How does a binder hold on to a surface where much of what is offered is bare backbone? This site on an Immunity protein 35 domain-containing protein from Streptomyces centers on a glycine-containing loop, bordered by aromatic, aliphatic and acidic side chains. A partner has to satisfy polar groups that would otherwise bond to water while also fitting the greasy patches beside them.

The target sequence is: MLDKEQAERRAAEFLAGESRSWGQSSSVRIIPEYCFVDGEQFIAPYDHIDYLDNGHEDMQLGGNLPVVVDLVTGACRFIDWEEADAFMARDLL

The starting design is a helical minibinder of 63 residues: LEGLSPKERGREELRRYQRHKREFVKVGNKVVEVLAAKGAPPEVLEGLSTQSHATIVAILRAQ

All structures and effects on binding described here come from computation, not measurement. Each trial makes a change to the parent, meaning the best design so far.

What does L14->V do in the binder's first helix? It is predicted to destabilize the complex. Leucine rests against target Y34, whereas valine cannot be placed with confidence. The shorter side chain may fail to reach the ring, and its branching close to the backbone is less suited to a helix. The parent keeps L14.

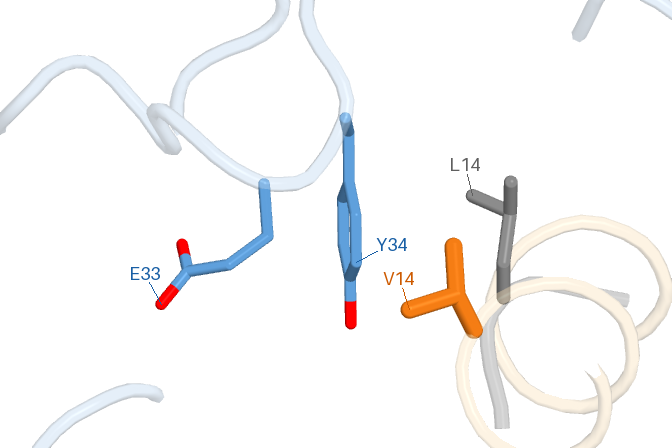
L14->V near target E33 and Y34, with the old side chain in gray, the new one in orange and target residues in blue. Here and below, any dashes link polar atoms that lie close in one sampled model; the description keeps to bonds found in a majority of the models.

How does V25->Y fare, farther along the same helix? Predicted stability stays about the same. Valine touches target L65 and W81. Tyrosine keeps these contacts, extends to target N64 and M88, and hydrogen bonds to the N64 backbone. The contacts do not explain why this broader footprint brings no gain, and valine stays.

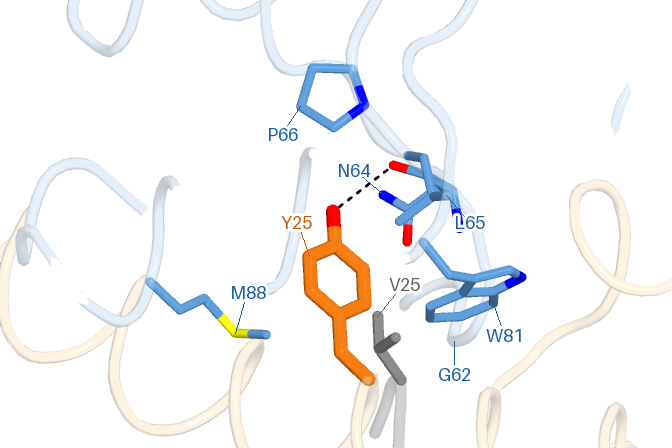
V25->Y among target N64, L65, W81 and M88.

What happens with R22->L, also in the first helix? The change is predicted to destabilize the complex, so arginine remains. Arginine lies against target M88, while leucine finds no well-defined position. Although leucine might seem a natural partner for methionine, arginine's long, flexible chain probably reaches it more easily.

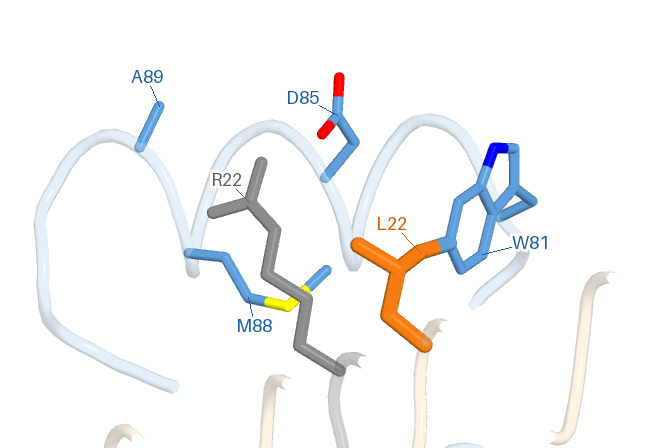
R22->L with target W81, D85, M88 and A89.

Does H20->R make a difference? It is predicted to stabilize the complex greatly, and the variant becomes the parent. Histidine at this first-helix position has no lasting contact with the target, but arginine forms a hydrogen bond with target Y51. Its extra reach may help in this parent, though that bond need not account for the whole gain.

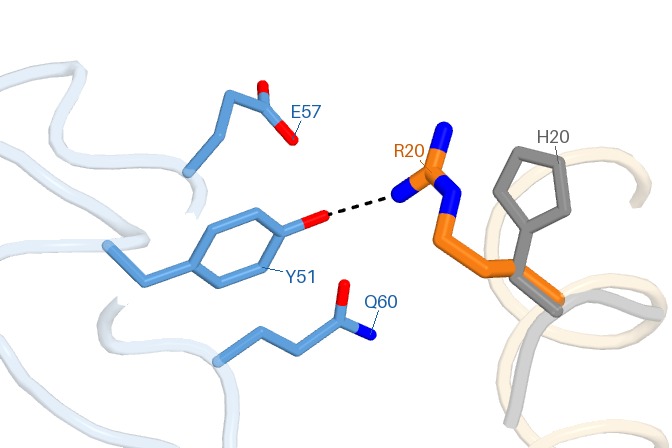
H20->R beside target Y51, E57 and Q60.

What comes of G28->Y, late in the first helix? A large stabilization is predicted, and the change is carried forward. Glycine makes no consistent contact, whereas tyrosine lies against target G63 and W81. Elsewhere, binder Y17 settles against target D47, binder V25 loses touch with target L65 and M88, and binder S49 gives up its backbone bond to target N64. Covering exposed loop and tryptophan surface plausibly outweighs those losses, and replacing glycine may also steady the helix.

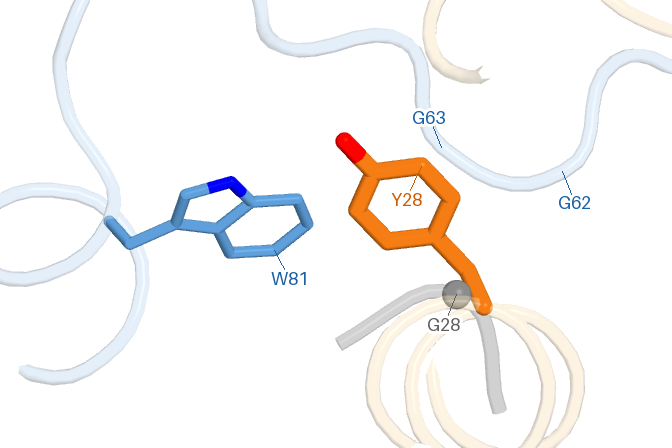
G28->Y next to target G62, G63 and W81.

How does the second helix respond to T50->L? This change is predicted to destabilize the complex strongly, and T50 stays. Both residues touch target W22 and bond through their backbone to target S25, so the differences lie elsewhere. Binder R20, F24 and S49 gain contacts with target E57, L61 and G63, respectively. However, binder Y17 no longer nestles against target D47, and binder Q51 and I56 lose their hold on target G62. The larger leucine may shift how the binder sits.

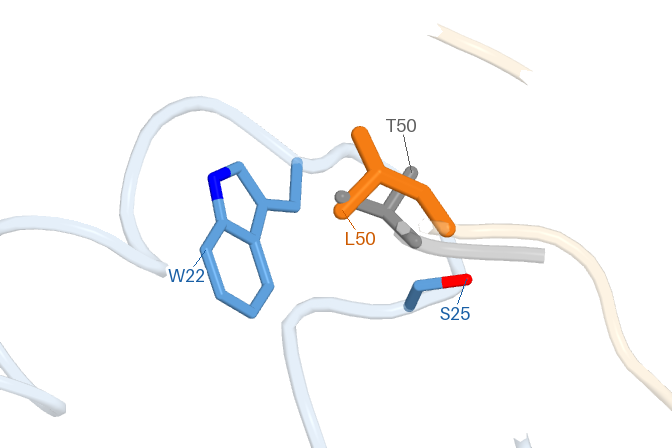
T50->L alongside target W22 and S25.

What about S52->Q, in the binder loop that follows? The predicted result is a much less stable complex. Serine sits against target M59, while glutamine has no reliable modelled position. A turn running this close to the target may lack room for a longer side chain. The parent retains serine.

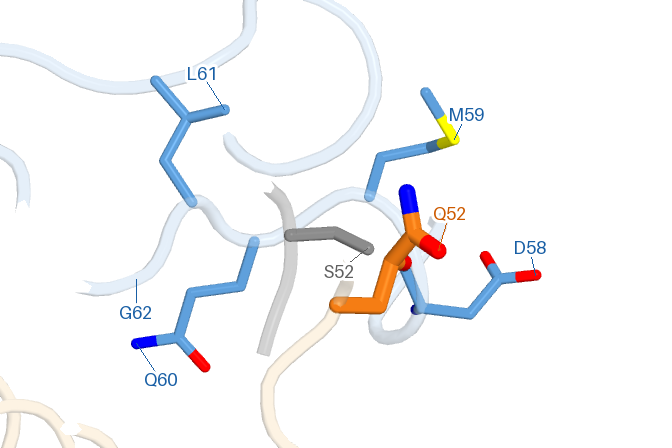
S52->Q and the target stretch from D58 to G62.

What is the effect of Y28->L, which trades a ring for an aliphatic group? It is predicted to destabilize the complex sharply, so tyrosine is kept. Where tyrosine meets target G63 and W81, leucine only grazes target G62 and G63. Binder Q18, K21 and F24 pick up contacts, but binder Q51 and I56 lose theirs with target G62. Hydrophobicity alone seems insufficient here, and the ring's length and flat face probably matter.

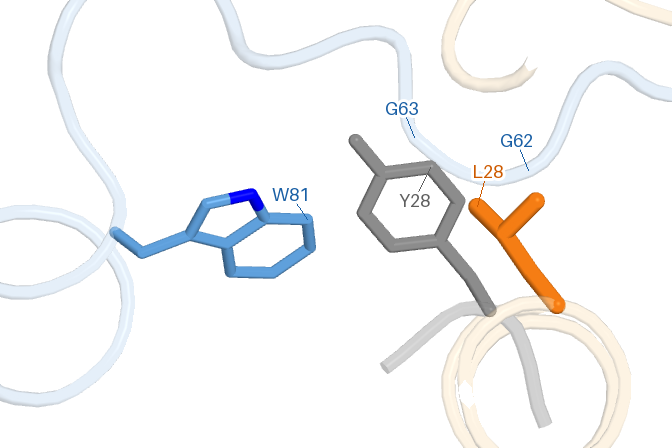
Y28->L near target G62, G63 and W81.

Where does the charge reversal R22->D lead? It leads to a large predicted destabilization. In the current parent, arginine touches target M88, hydrogen bonds to the backbones of target M88 and L93, and forms a salt bridge with target D91. Aspartate takes up no clear position. Like leucine, it lacks arginine's reach and hydrogen bond donors, and its charge may also be repelled by D91. Arginine stays.

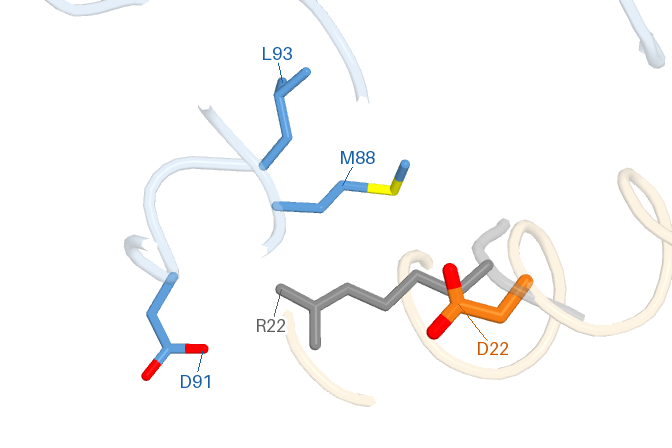
R22->D with target M88, D91 and L93.

Does Q51->M alter anything in the binder loop? The complex is predicted to be about as stable as before, and the parent stands. Either residue makes a backbone-to-backbone hydrogen bond with target G62, which likely explains why the side chain matters little. A salt bridge between binder R20 and target E57 disappears without evident cost.

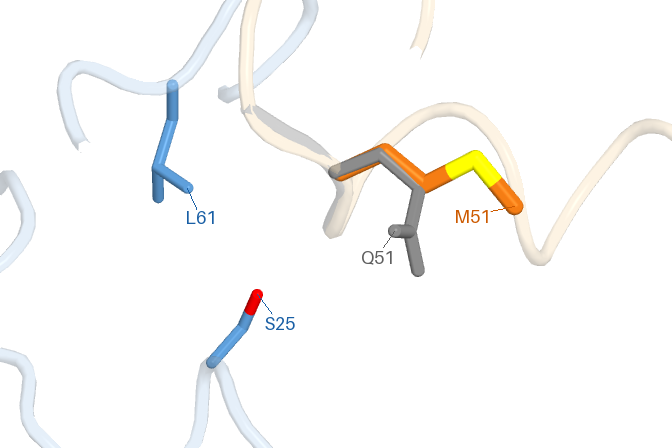
Q51->M beside target S25 and L61.

What does one added methyl group do in S52->T? It is predicted to destabilize the complex severely. Threonine touches target M59 just as serine does. Binder R20 and F24 gain contacts, while binder Y17 eases away from target D47 and binder I56 from target G62. Together with the glutamine result, this suggests that even modest bulk in the turn disturbs the surrounding fit. Serine is retained.

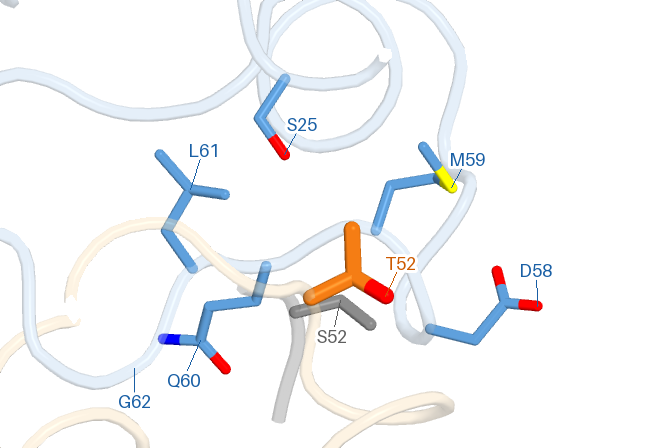
S52->T with target S25 and residues D58 through G62.

How does V25->Y fare in a parent that now carries R20 and Y28? This time it is predicted to stabilize the complex, and it joins the parent. Valine here touches only target W81. Tyrosine spreads across target G63, L65, W81 and M88 and hydrogen bonds to the target N64 backbone, while binder N29 gains contact with W81. Valine lost contacts when binder Y28 arrived, so the larger residue may now have more of a gap to fill.

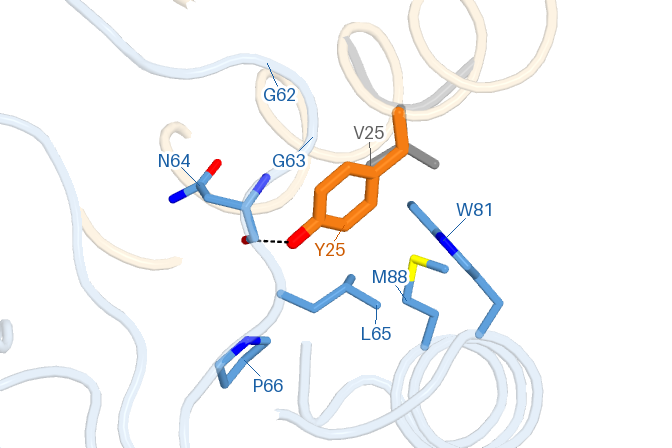
V25->Y among target G63, N64, L65, W81 and M88.

What follows from swapping charge with R20->E? Predicted stability is essentially unchanged, so R20 remains. In this parent, arginine only brushes target Q60, and glutamate makes similarly faint contact with target Y51 and Q60. The position now appears peripheral, which cautions against attributing arginine's earlier gain over histidine to a fixed need for positive charge.

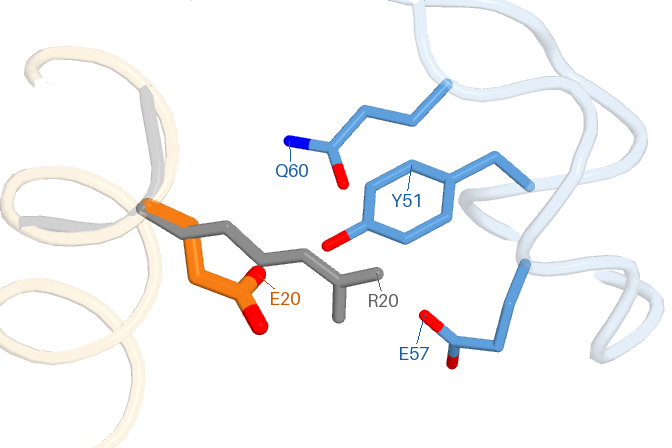
R20->E near target Y51, E57 and Q60.

How does H53->Q play out at the start of the third helix? It is predicted to destabilize the complex. Glutamine preserves histidine's backbone bond to target Q60, leans against that residue and adds a hydrogen bond to the target L61 backbone. Binder Y25, Y28 and S49 also gain contacts with the target loop, while binder F24 loses target Q60. That loss may matter, but the contacts give no clear explanation. Histidine stays.

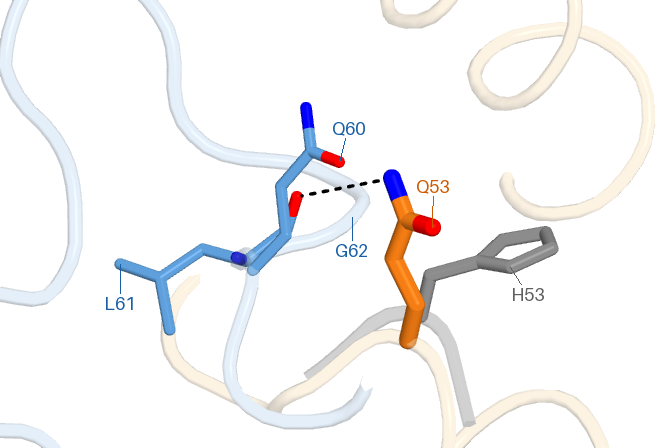
H53->Q next to target Q60, L61 and G62.

What happens when Q18->G removes a side chain from the first helix? The prediction is a less stable complex, and Q18 is kept. Glutamine hydrogen bonds to the backbone of target L92 and rests on target L93, whereas glycine scarcely reaches L93. Both the lost contacts and glycine's flexibility within a helix could contribute.

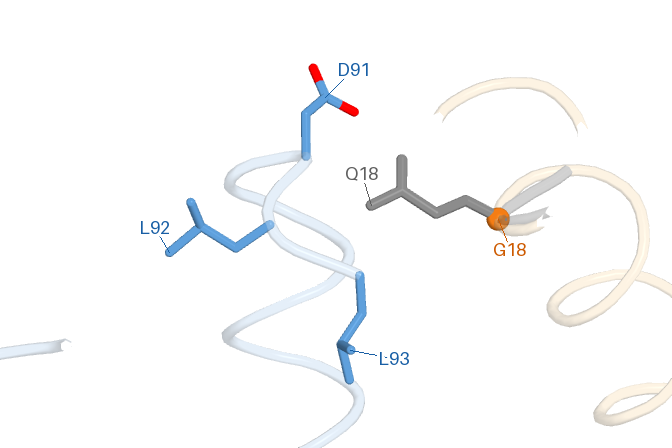
Q18->G alongside target D91, L92 and L93.

Does dropping the hydroxyl with Y25->F matter? The change is predicted to be roughly neutral, leaving tyrosine in place. Phenylalanine cannot hydrogen bond to the target N64 backbone, but it still covers target G63, L65, W81 and M88 and also touches G62 and N64. Binder Y28 gains contact with target G62. The ring therefore seems to supply most of the advantage over valine in this setting.

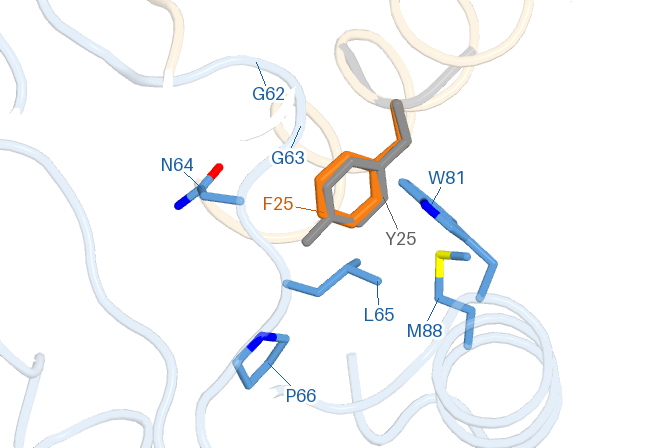
Y25->F with target G62 through P66, W81 and M88.

What does a positive charge bring in Q51->R? Little changes in the predicted stability of the complex, and the parent keeps glutamine. Arginine makes the same backbone bond to target G62 as glutamine and methionine do, supporting the idea that this position works mainly through its main chain.

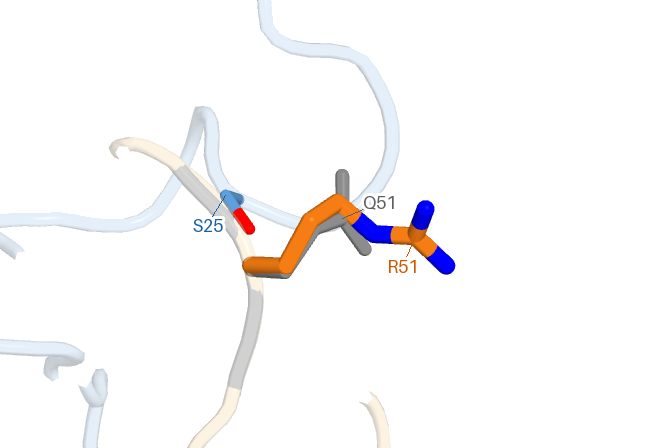
Q51->R beside target S25.

The best design of the series carries H20->R/V25->Y/G28->Y and is predicted to form a far more stable complex than the starting design, with a confidently modelled interface.

Its sequence is: LEGLSPKERGREELRRYQRRKREFYKVYNKVVEVLAAKGAPPEVLEGLSTQSHATIVAILRAQ

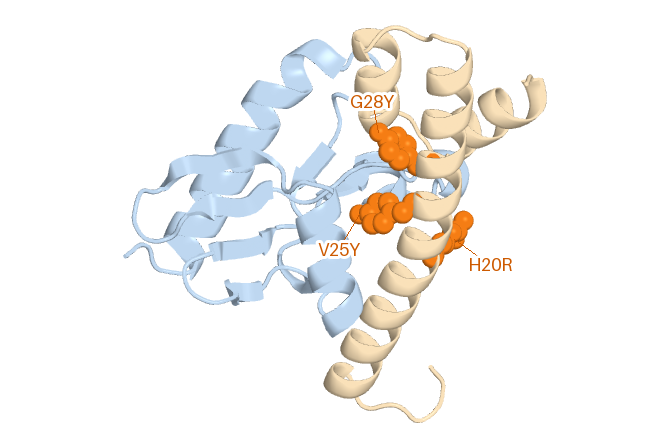
The whole final complex, with the target in pale blue, the binder in pale orange and the side chains of H20->R/V25->Y/G28->Y as orange spheres.

For this target, the predictions favor aromatic rings at binder positions 25 and 28, spanning the target's G63 loop and W81. Tyrosine is strongly preferred to glycine or leucine at 28. Tyrosine or phenylalanine serves at 25, although tyrosine's edge over valine appears only with R20 and Y28 present. Along the same helix, they favor leucine at 14 against target Y34, glutamine at 18 against the target's C-terminal leucines, and a long, positive arginine at 22 near target M88 and D91. At binder position 20, arginine outperforms histidine, but glutamate does about as well once both rings are in place.

Binder Y17 and K21 meet target D47 through a hydrogen bond and a salt bridge, binder F24 and I56 cover target G62, and binder N29 touches target W81, though no trial tests these positions directly. Around the binder's loop, the predictions favor keeping T50, a small serine at 52 and H53, with backbone bonds to target S25, Q60 and G62, while binder position 51 accepts quite different side chains. They disfavor added bulk at binder positions 50 and 52, shorter side chains at 14, 18, 22 and 28, and an acidic residue facing target D91.